# Fitting a minibinder to a LytTR domain

A protein face built largely from strands poses an awkward chemical problem. Greasy side chains, charges and exposed backbone lie side by side, and a binder must repay the cost of stripping water from each group it covers. Here that face belonged to a LytTR family DNA-binding domain-containing protein from Chitinophagaceae, and the binder was an 81-residue minibinder.

Target: MRPPFFIWQDRVLKKIQPEDVIAISSEKNYIKIFVTGNGYYLVRSTLTAALKKLPSDLIKRVHNRLAVSVNYADYIAKDHLQIEGGENPLPISRLHYRAFINSLNIIGGDDSGKKRNSRK

Starting binder: MTMKEKKKKFKKAEKIFKRLVKEHPGYGGQIFLSDDGKNYYAKVFKKEHGFSSILVSAELPLEEVEKRFKEQIEKFVRKTQ

All structures and binding effects described here were computed, not measured. In each round, a script made substitutions in the working design, the best one so far. The starting binder could not be placed reliably on the target, so its residues had no dependable contacts.

## Round 1: aspartate 35 to glutamate, glycine 50 to aspartate, leucine 55 to phenylalanine

These substitutions lengthened an acidic loop residue and added charge and bulk to the binder's third strand. Predicted binding seemed weaker than for the working design. The variant also lacked a reliable placement, so contacts offered no explanation.

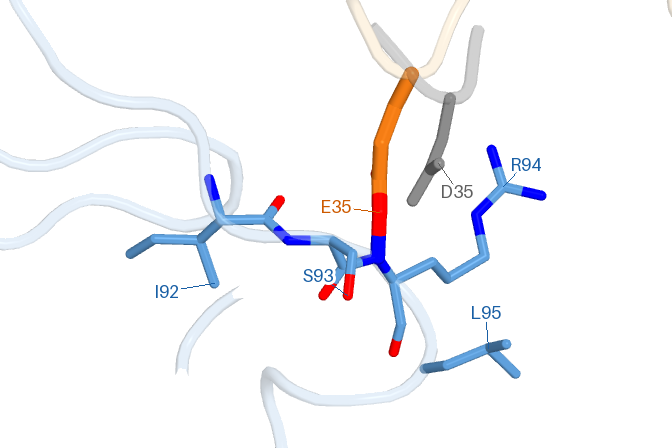
Aspartate 35 to glutamate with target Ile92, Ser93, Arg94 and Leu95; close-ups show the old side chain in gray, the new in orange and target residues in blue. These views use one predicted model apiece and draw its polar contacts as dashes; some don't hold up in repeat predictions, and the text doesn't count them.

## Round 2: phenylalanine 45 to lysine, lysine 47 to methionine, histidine 49 to leucine

A ring on the second strand became a positive charge, while nearby polar residues turned greasy. Carrying all three, the binder was expected to attach less firmly. Its position remained uncertain, and no single substitution could be blamed.

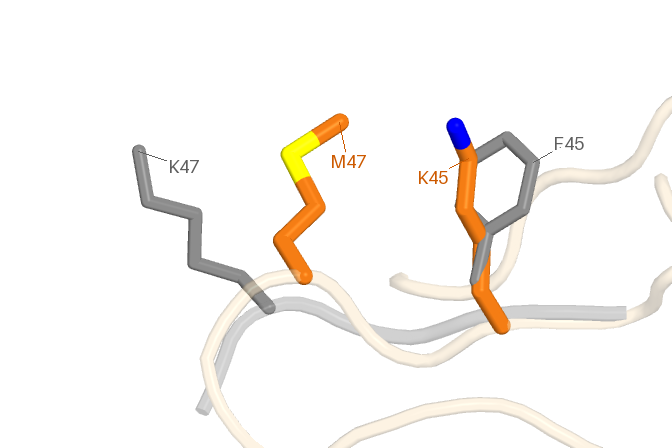
Phenylalanine 45 to lysine and lysine 47 to methionine, with the old binder overlaid on the new pose and no target residue near enough to draw.

## Round 3: lysine 18 to asparagine, lysine 47 to tyrosine, serine 53 to threonine

The binder gave up positive charges in its first helix and a loop, and its third strand gained a branched side chain. Judged against the working design, the set diminished modelled binding. Again, no trustworthy interface emerged.

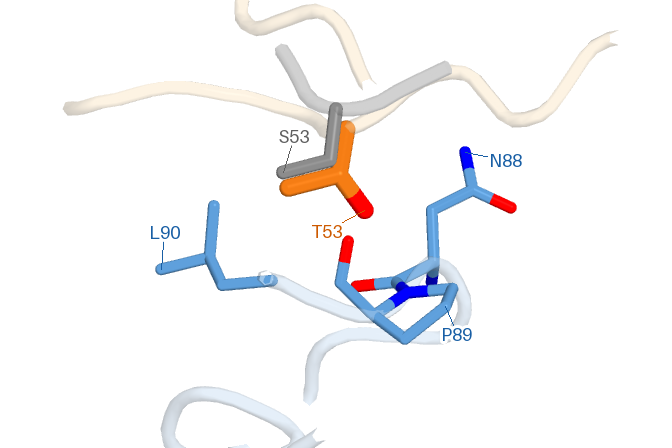
Serine 53 to threonine with target Asn88, Pro89 and Leu90.

## Round 4: phenylalanine 51 to serine

Introducing a small hydroxyl side chain in place of this third-strand ring decreased predicted affinity. Losing nonpolar surface may have mattered, but neither version docked convincingly.

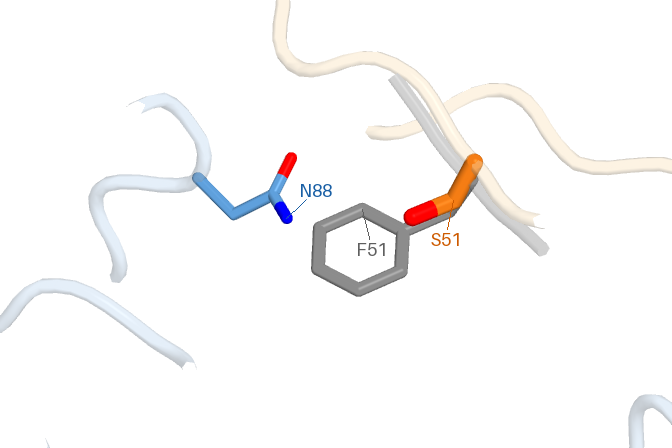
Phenylalanine 51 to serine near target Asn88, with the old binder overlaid on the new pose.

## Round 5: tyrosine 41 to asparagine

On the second strand, a large ring gave way to a short polar amide. Computed binding appeared weaker, and the placement stayed unresolved. The starting sequence remained the working design.

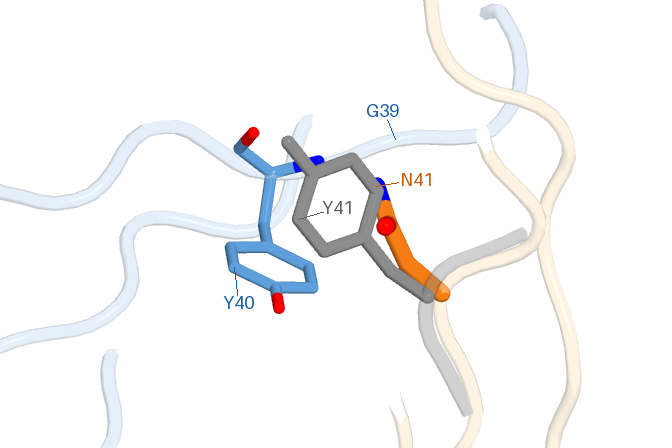
Tyrosine 41 to asparagine near target Gly39 and Tyr40, with the old binder overlaid on the new pose.

## Round 6: tyrosine 41 to phenylalanine

This substitution kept the ring and removed only its hydroxyl. With it, the binder was predicted to attach far more firmly, and the variant became the working design.

A well-defined complex appeared, with binder Phe41 nestled against target His80, Pro89, Leu90 and Pro91. Proline and leucine offer good surfaces for an aromatic ring. Tyrosine's hydroxyl would probably have been buried there without a hydrogen-bond partner, and asparagine was likely both too polar and too small.

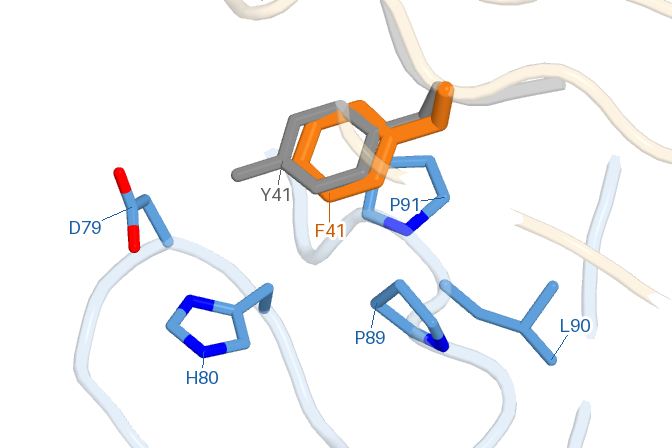
Tyrosine 41 to phenylalanine with target Asp79, His80, Pro89, Leu90 and Pro91.

## Round 7: phenylalanine 45 to aspartate

Binder Phe45, on the second strand, had rested against target Lys32, Phe34 and Tyr40. Judged against the working design, aspartate improved predicted binding and was carried forward.

Asp45 kept those neighbors and formed a salt bridge with target Lys32, although it sat near the like-charged target Glu27. That glutamate switched its salt bridge from binder Lys18 to binder Lys43. The new charge pairing plausibly outweighed both the repulsion and the lost ring.

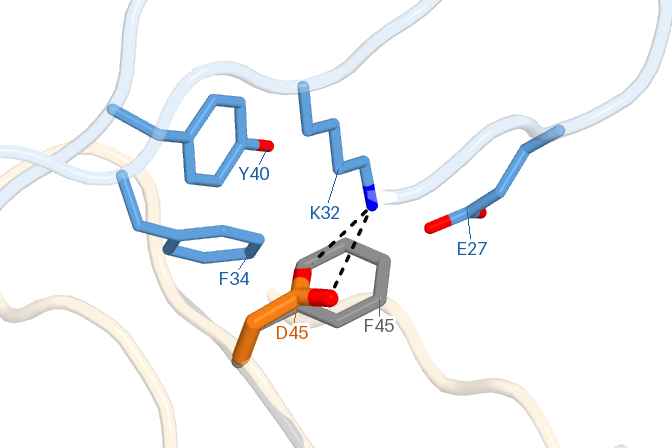
Phenylalanine 45 to aspartate with target Glu27, Lys32, Phe34 and Tyr40.

## Round 8: alanine 42 to glycine

Binder Ala42, also on the second strand, had no lasting contact with the target. Introducing glycine sharply decreased computed affinity, so alanine stayed.

Glycine made no lasting contact either. Binder Phe41 lost touch with target Leu90, while binder Lys43 gained contacts with target Ser25 and Phe34. In this sequence, a more flexible backbone may have unsettled the neighboring ring.

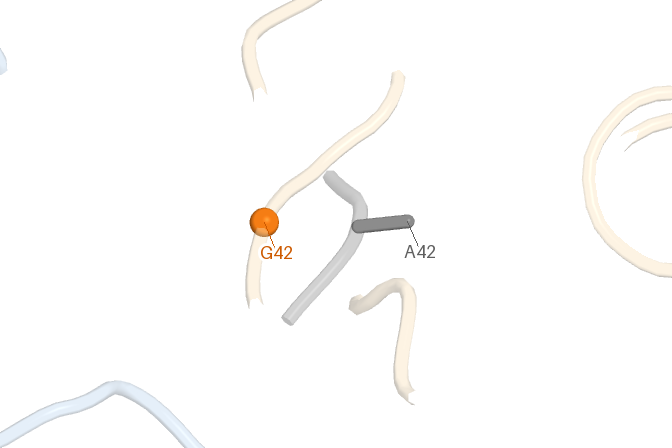
Alanine 42 to glycine, with no target residue near enough to draw.

## Round 9: phenylalanine 41 to lysine

Binder Phe41 had lain against target His80 and the Pro89 to Pro91 stretch. Predicted binding for the lysine variant seemed far weaker, and the defined placement vanished. Burying a charge against that largely nonpolar patch was probably too costly.

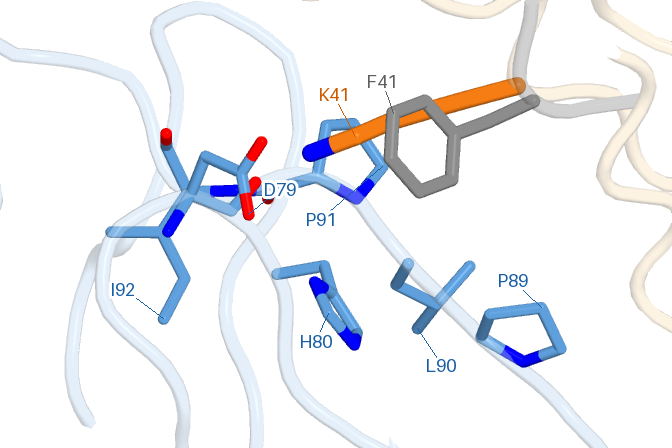
Phenylalanine 41 to lysine, overlaid on the earlier pose, with target Asp79, His80 and Pro89 through Ile92.

## Round 10: lysine 43 to isoleucine

Binder Lys43 had paired with target Glu27 while lying close to the positive target Lys32. Carrying isoleucine, the binder was expected to attach about as firmly, and the working design was unchanged.

Ile43 leaned on target Leu90, and binder Lys18 resumed its salt bridge with target Glu27. Nonpolar contact and relief from repulsion may have offset the losses, which included a backbone hydrogen bond between binder Lys47 and target Tyr40.

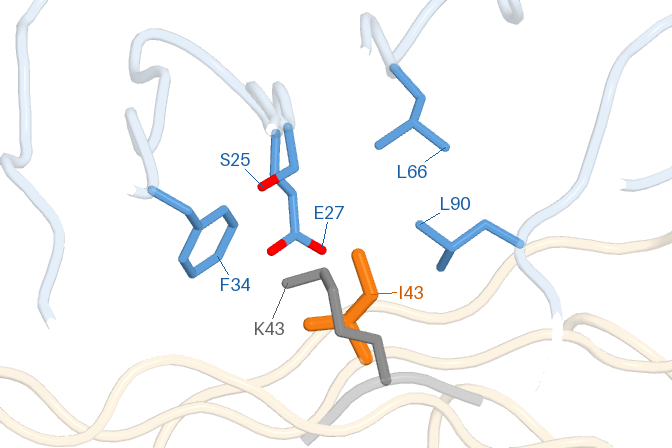
Lysine 43 to isoleucine with target Ser25, Glu27, Phe34, Leu66 and Leu90.

## Round 11: aspartate 35 to asparagine

The binder's loop residue Asp35 had touched target Arg94 and hydrogen-bonded to its backbone. The neutral amide made no real difference to modelled binding and was not kept.

Asn35 retained that bond and also reached target Ser93 and the backbone of Ile92, while binder Leu55 slipped off target Pro89. A negative charge seemed dispensable here.

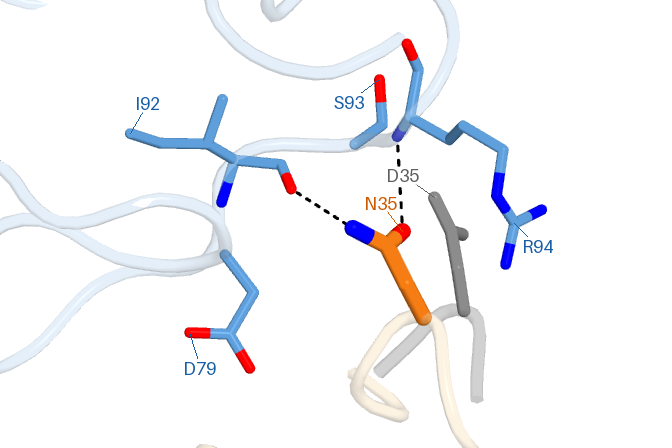
Aspartate 35 to asparagine with target Asp79, Ile92, Ser93 and Arg94.

## Round 12: phenylalanine 41 to arginine

Arginine replaced the ring that had covered target His80, Pro89, Leu90 and Pro91. Predicted affinity fell steeply, and the binder could no longer be placed reliably. Arginine's flat head can stack like a ring, but its charge probably suited this patch no better than lysine's.

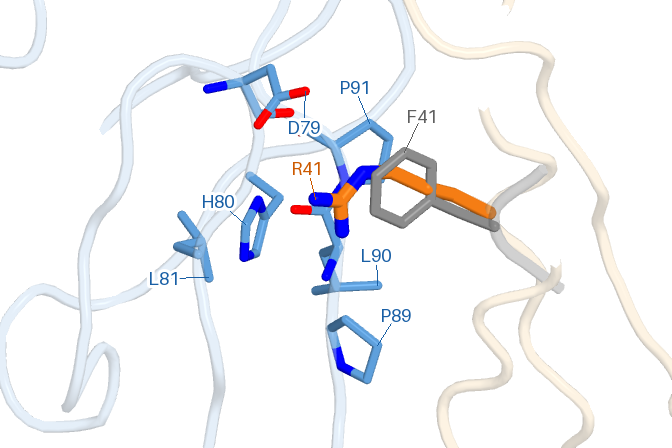
Phenylalanine 41 to arginine, overlaid on the earlier pose, with target Asp79, His80, Leu81, Pro89, Leu90 and Pro91.

## Round 13: lysine 18 to alanine, alanine 42 to glycine, lysine 43 to methionine

Binder Lys18 and Ala42 had no lasting target contacts, while Lys43 sat between target Glu27 and Lys32. Computed binding for the triple variant seemed stronger, and all three substitutions entered the working design.

Met43 spread across target Ser25, Phe34, Leu66 and Leu90. Gly42 grazed that same Leu90, and Ala18 stayed clear. Elsewhere, binder Gln30 gained a hydrogen bond to target Arg65.

Flexible methionine may have filled this greasy patch better than lysine or branched isoleucine, but it was never tested alone. Glycine 42 had been very damaging to predicted binding by itself, so its effect apparently depended on the surrounding sequence.

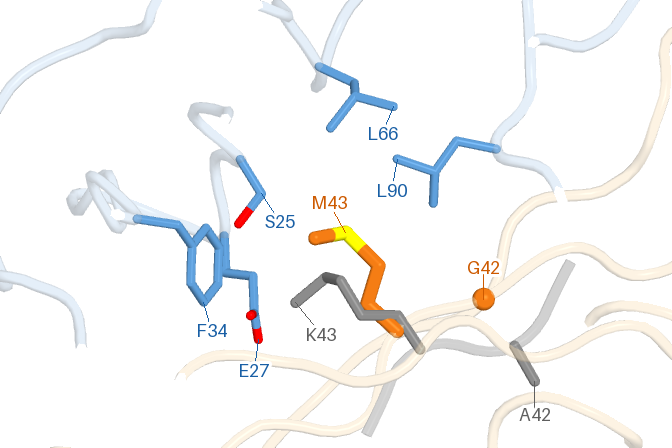
Lysine 43 to methionine and alanine 42 to glycine with target Ser25, Glu27, Phe34, Leu66 and Leu90.

## Round 14: isoleucine 31 to valine, lysine 46 to glutamine, serine 53 to alanine

Binder Ile31 had brushed target Arg65, and binder Lys46 had skimmed target Tyr40. Binder Ser53 had hydrogen-bonded to target Asn88 through both backbone and side chain. The variant was expected to hold about as firmly and was set aside.

Ala53 kept the backbone bond and touched target Leu90, Val31 made a backbone bond to target Arg65, and Gln46 stayed peripheral. The serine hydroxyl appeared expendable, though the other changes may have compensated.

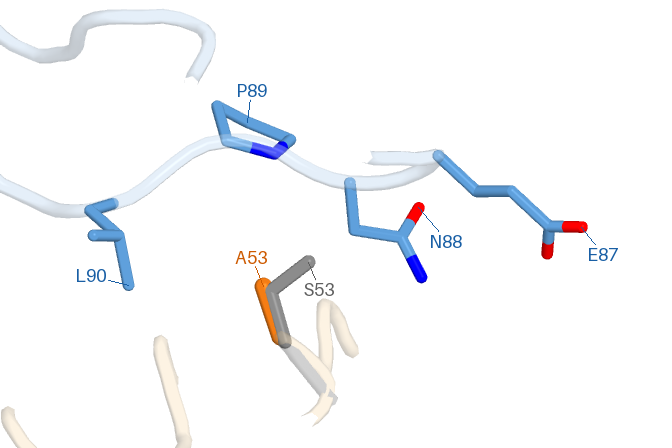
Serine 53 to alanine with target Glu87, Asn88, Pro89 and Leu90.

## Round 15: aspartate 35 to glutamate

Binder Asp35 now lay against target Ser93 and Arg94, still bonded to the arginine's backbone. Glutamate left modelled binding essentially level and was not adopted.

The longer side chain preserved those contacts and added a salt bridge with target Arg94. Such pairs can gain little when water competes for both charges, as may have happened here.

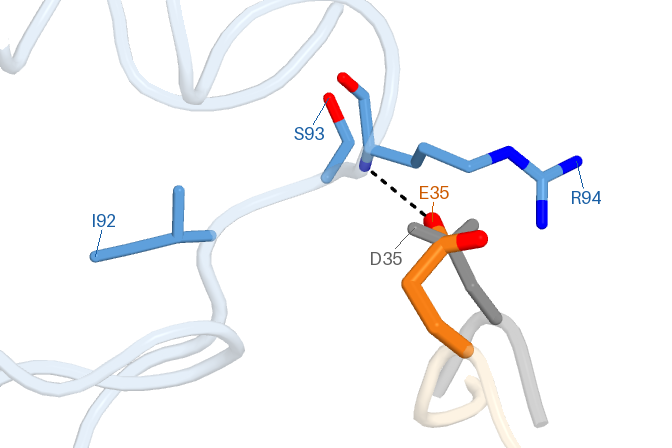
Aspartate 35 to glutamate with target Ile92, Ser93 and Arg94.

## Round 16: lysine 75 to tryptophan

Lys75, on the binder's second helix, had formed a salt bridge with target Glu87. Introducing tryptophan left predicted affinity about the same, so lysine remained. The ring rested against that glutamate instead, suggesting that the bridge was replaceable.

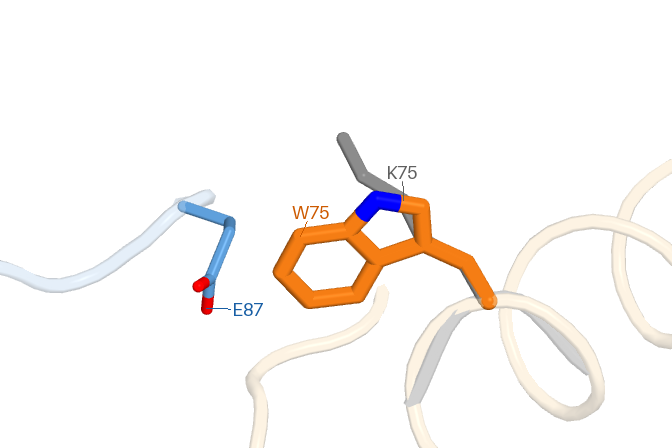
Lysine 75 to tryptophan with target Glu87.

## Round 17: glutamate 14 to arginine, glutamine 30 to asparagine, isoleucine 54 to leucine

Binder Gln30, on the first strand, had touched target Glu27 and hydrogen-bonded to target Arg65 and the backbone of Ser26. Binder Glu14 had only grazed target Arg65, as binder Ile54 had grazed target Asn88 and Pro89. Predicted binding for the variant seemed weaker, and it was dropped.

Asn30 lost the hydrogen bonds, Arg14 found no steady partner, and Leu54 remained marginal. The shorter amide's limited reach was a plausible cause, though it was not isolated.

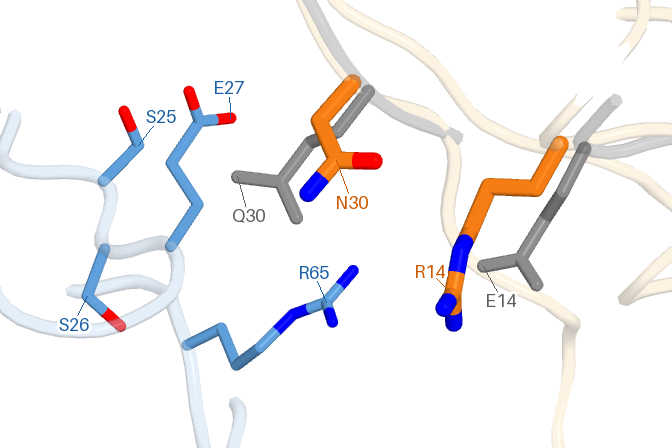
Glutamine 30 to asparagine and glutamate 14 to arginine with target Ser25, Ser26, Glu27 and Arg65.

## The final design

The best design came from round 13 and differed from the start at Ala18, Phe41, Gly42, Met43 and Asp45. It had a confidently modelled interface and far stronger predicted binding.

Final binder: MTMKEKKKKFKKAEKIFARLVKEHPGYGGQIFLSDDGKNYFGMVDKKEHGFSSILVSAELPLEEVEKRFKEQIEKFVRKTQ

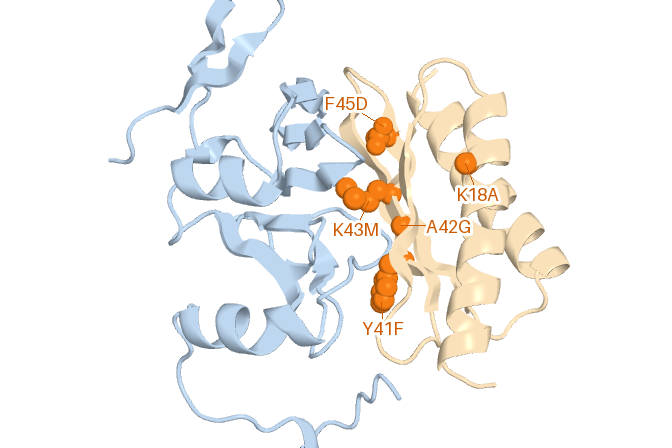
The final complex, with the target in pale blue, the binder in pale orange and side chains that differ from the start as orange spheres.

## What this target wants

Above all, the predictions favored a nonpolar ring at binder position 41, against target His80, Pro89, Leu90 and Pro91. The best design extended that cover with Met43 and Phe51 over target Phe34 and Leu90, Phe32 against target His63, Arg65 and Pro91, and Leu55 beside target Pro89.

Around this core, the predictions favored aspartate at binder position 45, facing target Lys32. They also supported, less directly, a glutamine at 30 long enough to reach target Ser26 and Arg65. Binder position 53 bonded to target Asn88 through its backbone with either serine or alanine, while positions 35 and 75 tolerated the alternatives tried.

The predictions argued against a hydroxyl, amide or positive charge at binder position 41, and against glycine at 42 without its accompanying substitutions.